# Mutating a nanobody against an acylphosphatase

The starting design is a 113-residue nanobody that sits against the strands and a neighbouring loop of the acylphosphatase from Aminobacterium colombiense. None of these binders was made or assayed, so all structures and binding effects are predictions.

Target: MKKQVRVLITGHVQGIGFRTSVRRAARRLHVTGWVKNNIDGSVEALFQGELTDVNSLLEWCEKGPFLSCVENVESIWQPLLKEFEDFSIHFE

Starting nanobody: QVQLQESGGGLVQPGGSLRLSCAASGTDDIILAMGWYRQAPGKERELVASITYRGRPNYAESVEGRFTISRDNVKNTLYLQMNSLKPEDTAMYYCRDTSGSSWGQGTQVTVSS

Numbering runs sequentially along each chain rather than by an antibody scheme, and residues belong to the binder unless marked as the target's.

In CDR1, D29 forms a salt bridge with target R6 and a hydrogen bond to target Q78, while I30 and L32 together cover target R6, E44 and I76. In CDR2, T52, Y53 and R54 all hydrogen-bond to target E74, and R56 meets target N72. In CDR3, R96 and T98 rest on the target loop at I39 and D40, and S99 makes a backbone hydrogen bond to target K36.

Each candidate is built from and compared with the best design so far, called the parent.

## T98H

With T98H, the candidate ranks better and becomes the parent. Threonine only rests against target D40. Histidine also hydrogen-bonds to it and touches target I39, with which it gains a backbone-to-backbone hydrogen bond. This fuller hold on the loop probably explains the gain.

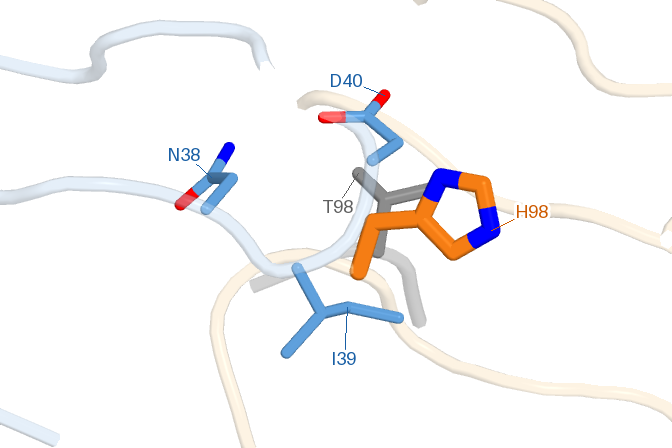
T98H beside target N38, I39 and D40, with the old side chain gray, the new one orange and target residues blue. The close-ups each come from a single predicted structure, whose polar contacts are dashed; a bond that most other predictions lack is treated as absent in the text.

## L32Y and T52I

Combining L32Y with T52I ranks far worse. In the parent, L32 lies against target R6, L8 and E44, and T52 touches target L8 and hydrogen-bonds to target E74. The candidate cannot be placed reliably. Tyrosine may crowd its site, and isoleucine lacks threonine's hydroxyl, but either mutation could be responsible.

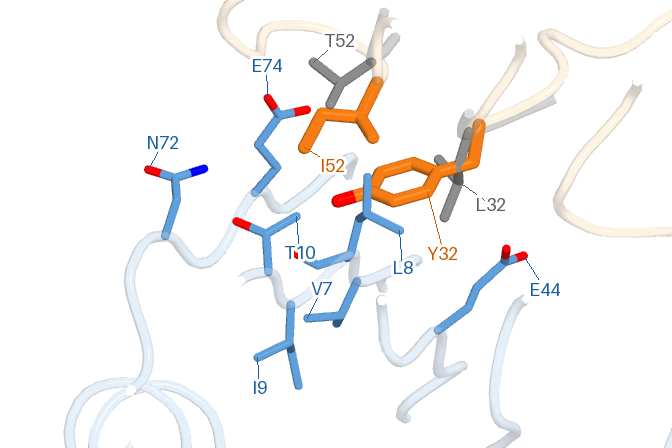
L32Y and T52I laid onto the parent's pose, near target L8, E44 and E74.

## R54Q and H98L

R54Q and H98L together come out ahead in the prediction, and both are carried forward. Glutamine keeps arginine's contacts with target E74, S75 and I76 and adds a backbone hydrogen bond to target E74. Leucine gives up the hydrogen bond to target D40 but retains the loop packing and the backbone bond with target I39. Histidine's side-chain bond thus seems dispensable, although neither mutation can take sole credit.

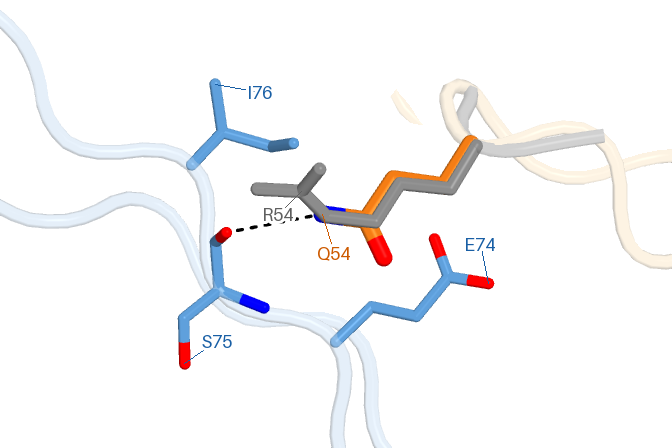
R54Q beside target E74, S75 and I76.

## S50Q and R56F

The candidate carrying S50Q and R56F is predicted to bind far more weakly. The parent's S50 just grazes target D40, and R56 lies against target N72. Both replacements change side-chain shape considerably, but with no dependable model of the complex, the cause remains open.

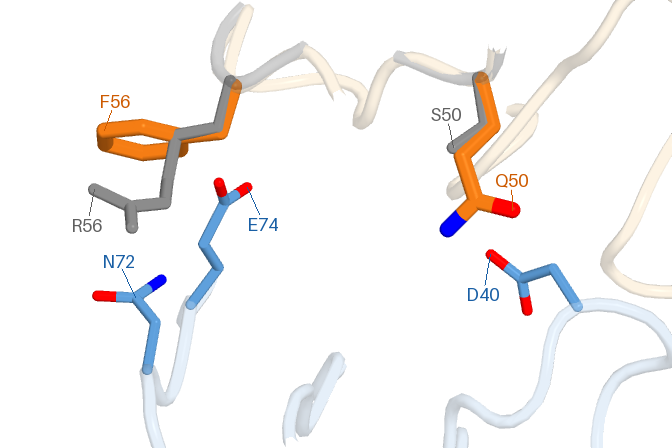
S50Q and R56F laid onto the parent's pose, near target D40, N72 and E74.

## Y53F and L98W

Y53F with L98W falls far behind in the prediction. Phenylalanine keeps tyrosine's contact with target I76. Tryptophan keeps the backbone bond with target I39, reaches target N38 and S42, and hydrogen-bonds to target D40, but no longer packs against target I39. Elsewhere, I30 trades target R6 for target Q78, and Q54 loses target I76. The large ring may shift the binder, though a role for the missing tyrosine hydroxyl cannot be excluded.

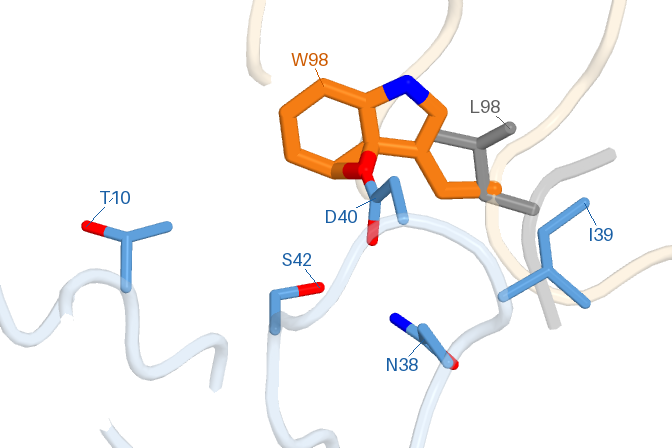
L98W among target T10, N38, I39, D40 and S42.

## T52D

On its own, T52D ranks far worse. Threonine touches target L8 and hydrogen-bonds to target E74, whereas the aspartate candidate has no reliable placement. A negative charge probably suits neither the hydrophobic leucine nor the like-charged glutamate.

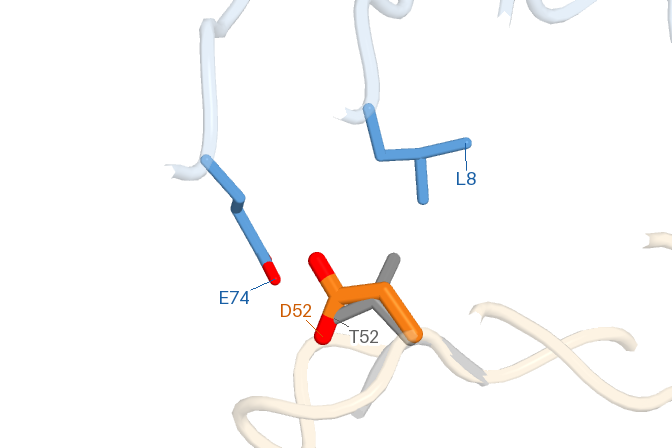
T52D laid onto the parent's pose, beside target L8 and E74.

## L32F and Q54R

Much weaker binding is predicted for L32F with Q54R. Phenylalanine keeps leucine's contacts with target R6, V7 and E44 and extends to target L8, E74 and I76, while arginine reproduces glutamine's contacts. S99 gains a hydrogen bond to target E44, but T52 loses its packing against target E74. The ring may intrude on CDR2; in any case, more contacts need not mean a better fit.

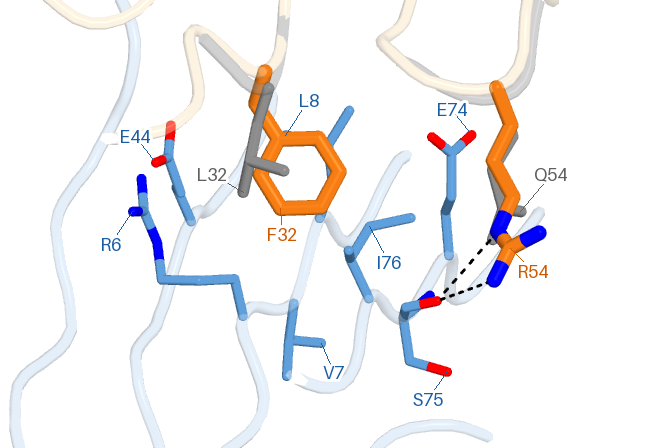
L32F and Q54R with target R6, L8, E44, E74 and I76.

## Q54H

The single mutation Q54H ranks far worse. Histidine still touches target E74 but loses the backbone hydrogen bond to it, the bond to the backbone of target S75, and the contact with target I76. A short, rigid ring apparently cannot follow this strand as a flexible side chain can.

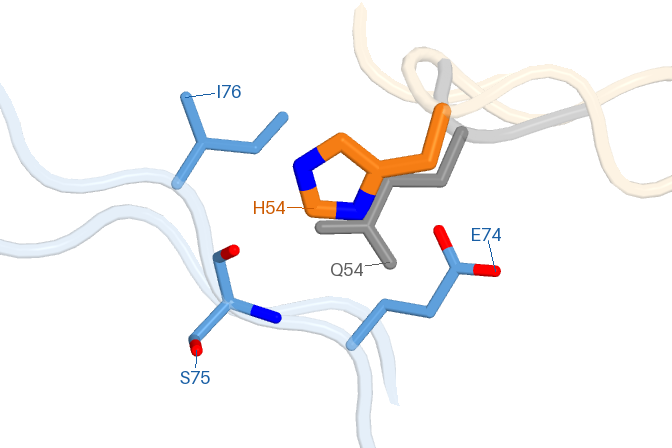
Q54H next to target E74, S75 and I76.

## S99L

S99L is predicted to weaken binding greatly. Serine makes a backbone hydrogen bond to target K36, and no trustworthy pose emerges with leucine. Since leucine has the same backbone atoms, its bulk or hydrophobicity is the likely problem.

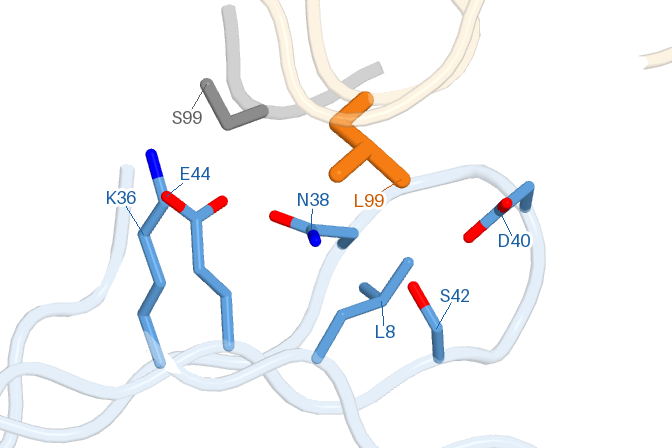
S99L near target K36, N38, S42 and E44.

## Q54R and R96W

Pairing Q54R with R96W puts the candidate far behind in the prediction. The parent's Q54 lies along target E74 to I76, and R96 only brushes target I39. The new complex is too uncertain to interpret. Arginine has fitted at position 54 before, which casts suspicion on tryptophan without isolating it.

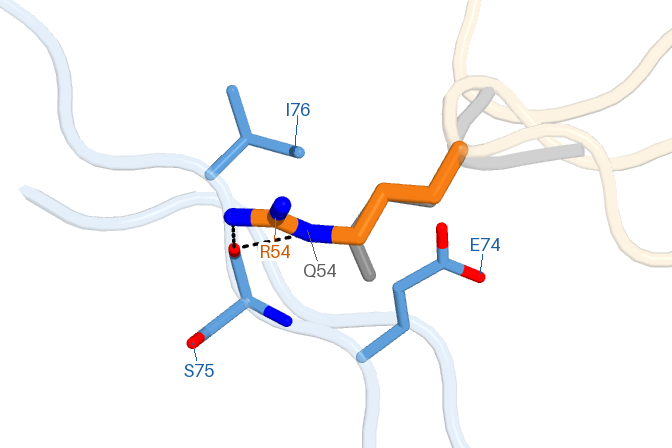
Q54R with target E74, S75 and I76.

## R56G

With R56G, the design ranks far worse. Arginine rests against target N72, and without it the binder has no well-defined placement. Glycine removes the side chain and may also loosen CDR2.

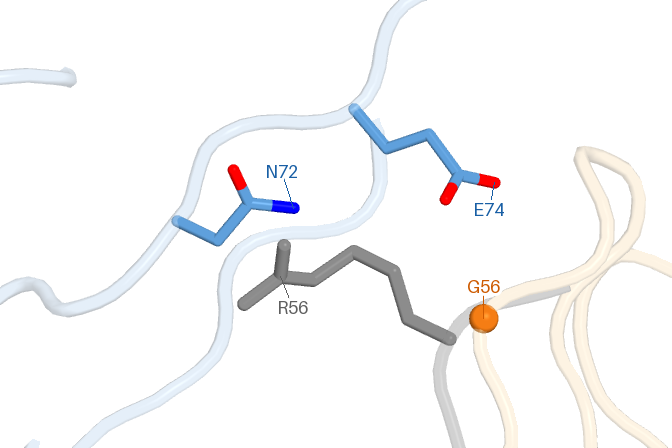
R56G near target N72 and E74.

## S50T

S50T is predicted to bind more tightly and joins the parent. Where serine hardly reaches target D40, threonine sits against it. The added methyl group plausibly fills a small gap while the hydroxyl is preserved.

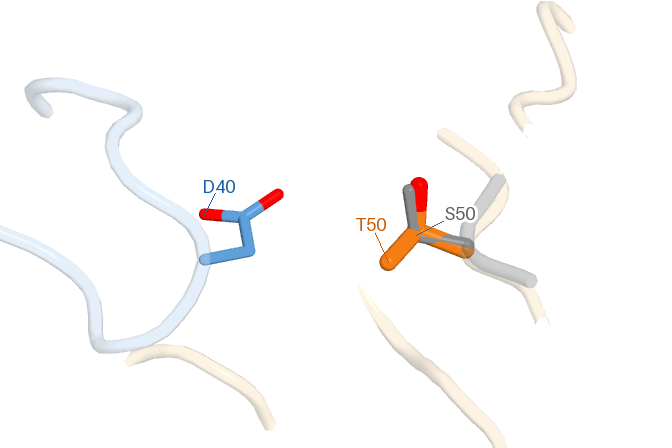
S50T beside target D40.

## Q54R and R96K

The candidate with Q54R and R96K ranks better, and both mutations are kept. Arginine preserves glutamine's contacts with target E74, S75 and I76, while lysine touches target I39 more lightly than R96 does. Y53 regains a backbone hydrogen bond to target E74. CDR2 may therefore sit better, but the two mutations' effects cannot be separated.

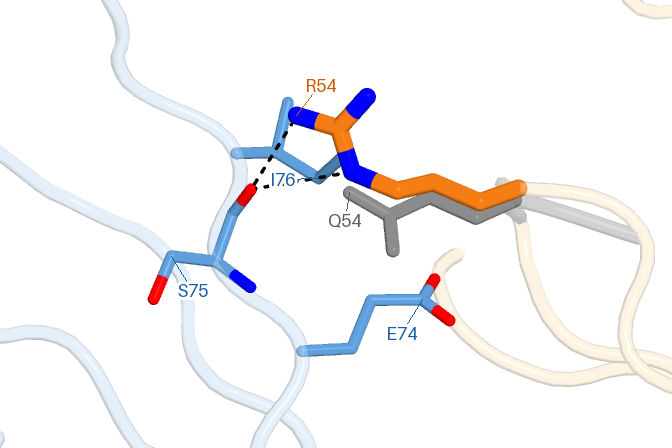
Q54R alongside target E74, S75 and I76.

## L32E

L32E comes out far behind in the prediction. Leucine nestles among target R6, V7, E44 and I76, whereas the glutamate candidate cannot be positioned with confidence. Burying a carboxylate near target E44 probably costs more than any attraction to target R6 returns.

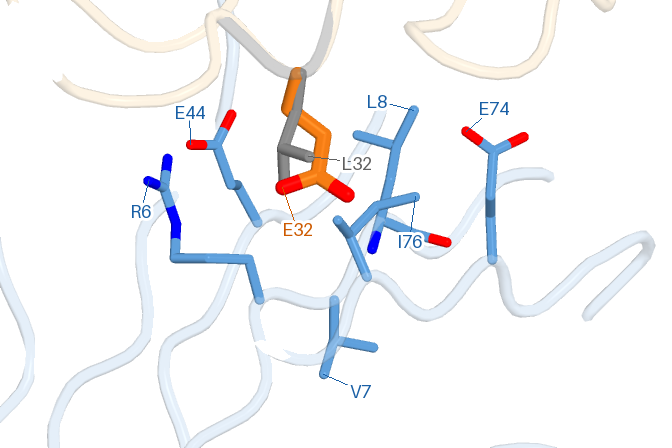
L32E laid onto the parent's pose, among target R6, V7, E44 and I76.

## I30E and S99Y

Together, I30E and S99Y rank far worse. In the parent, I30 touches target R6 and I76, and S99 both bonds to and rests against target K36. The candidate's pose is uncertain. Charge at a hydrophobic contact could be harmful, as could bulk at position 99, which would agree with S99L.

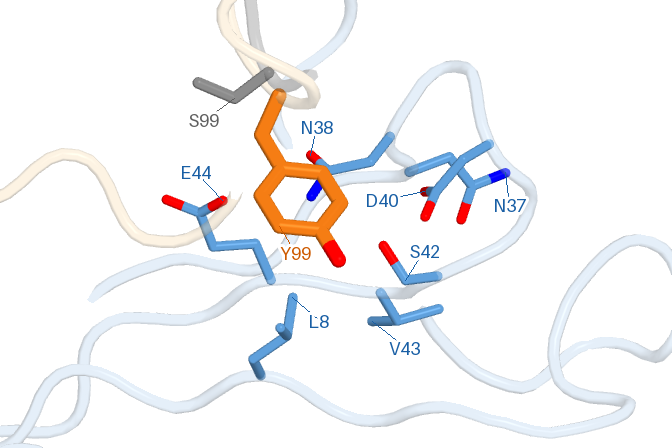
S99Y laid onto the parent's pose, near target N38, S42 and E44.

## K96Y

For K96Y, predicted binding is far weaker. Tyrosine meets target I39 more fully than lysine, and new hydrogen bonds join L98 to target K36 and S99 to target E44. However, the backbone bonds from L98 to target I39 and from Y53 to target E74 disappear, as does the packing of S99 against target K36. The ring seems to gain its contact by displacing more useful ones.

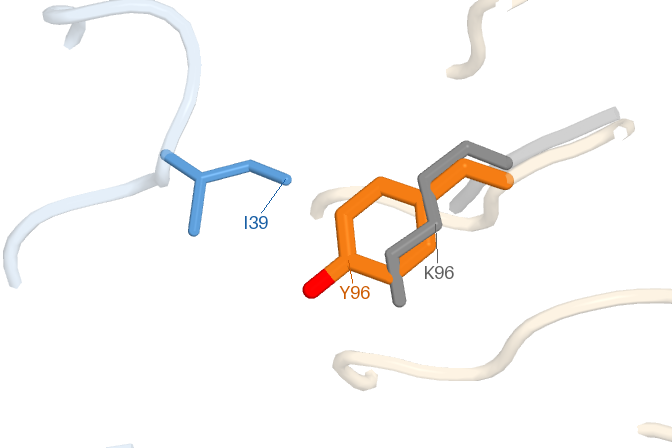
K96Y beside target I39.

## T50K and Y53R

T50K combined with Y53R ranks far worse. Lysine adds a salt bridge to target D40, but arginine loses tyrosine's backbone bond to target E74 and scarcely reaches target I76. R54 also loses its backbone bond to target E74, and packing lapses between A33 and target L8 and between S99 and target K36. The salt bridge apparently cannot offset this loosening, whichever mutation causes it.

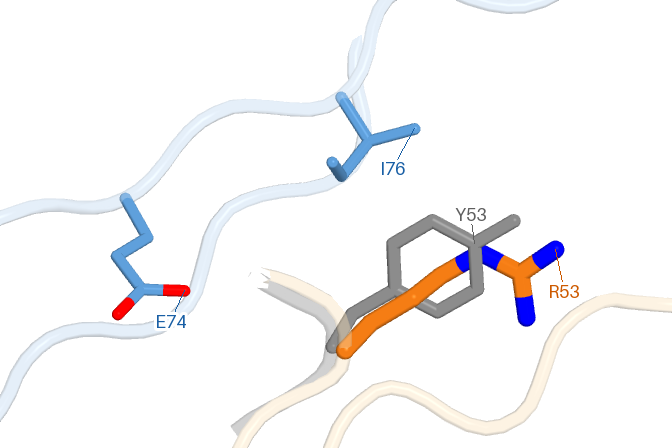
Y53R with target E74 and I76.

## L98V

L98V comes out behind in the prediction. Valine still touches target N38 and D40 but loses both the packing and the backbone bond with target I39. L32, A33 and S99 also lose packing contacts. Shorter and branched nearer the backbone, valine probably cannot span the loop as leucine does.

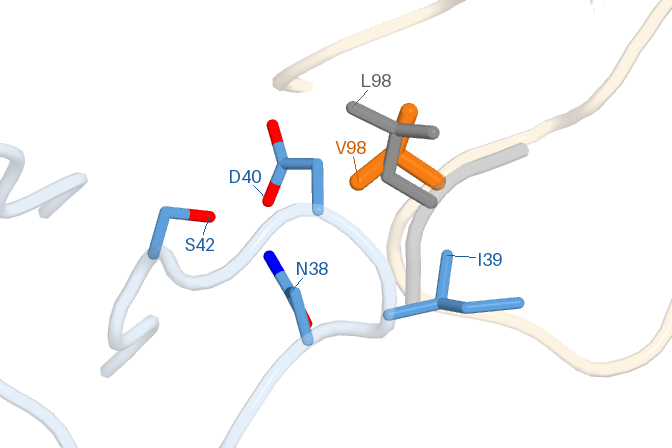
L98V near target N38, I39, D40 and S42.

## The design with S50T, R96K and T98L

The best design is the parent established by Q54R and R96K, and it ranks far better than the start, with a confidently predicted interface. Its net mutations are S50T, R96K and T98L, since position 54 returns to arginine.

Final nanobody: QVQLQESGGGLVQPGGSLRLSCAASGTDDIILAMGWYRQAPGKERELVATITYRGRPNYAESVEGRFTISRDNVKNTLYLQMNSLKPEDTAMYYCKDLSGSSWGQGTQVTVSS

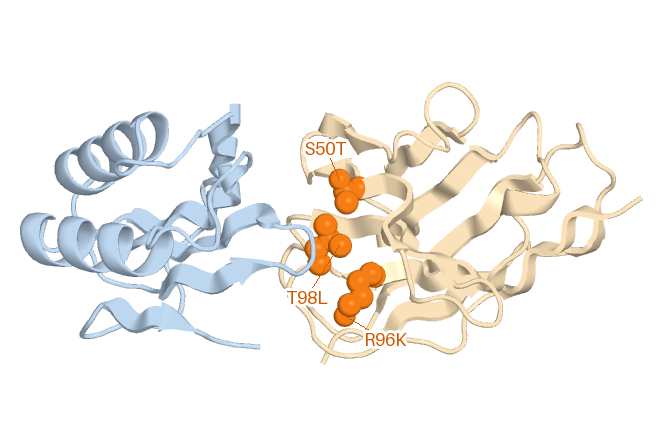
The final complex, with the target pale blue, the binder pale orange and the side chains of S50T, R96K and T98L as orange spheres.

## What this target wants from a binder

Along the target strand from N72 to I76, the predictions favor a hydrogen-bonded CDR2. That means threonine at 52 between target L8 and E74, tyrosine at 53 against target I76, a long, flexible donor such as arginine or glutamine at 54, and arginine retained at 56. Around target R6, they favor the D29 salt bridge backed by aliphatic I30 and L32.

At the target loop, they favor a residue at 98 that both packs against target I39 and pairs with its backbone, as leucine and histidine do. Framework Y37 and W103 also contact target I39. Threonine at 50 suits target D40, lysine at 96 needs only a light touch, and small serine at 99 fits beside target K36.

The predictions disfavor acidic residues at 32 and 52, histidine at 54, glycine at 56, valine at 98, aromatic rings at 96 and bulk at 99. Rings at 32 are also suspect, though seen only in paired mutations. Added contacts tend to help only when the existing backbone bonds and packing survive.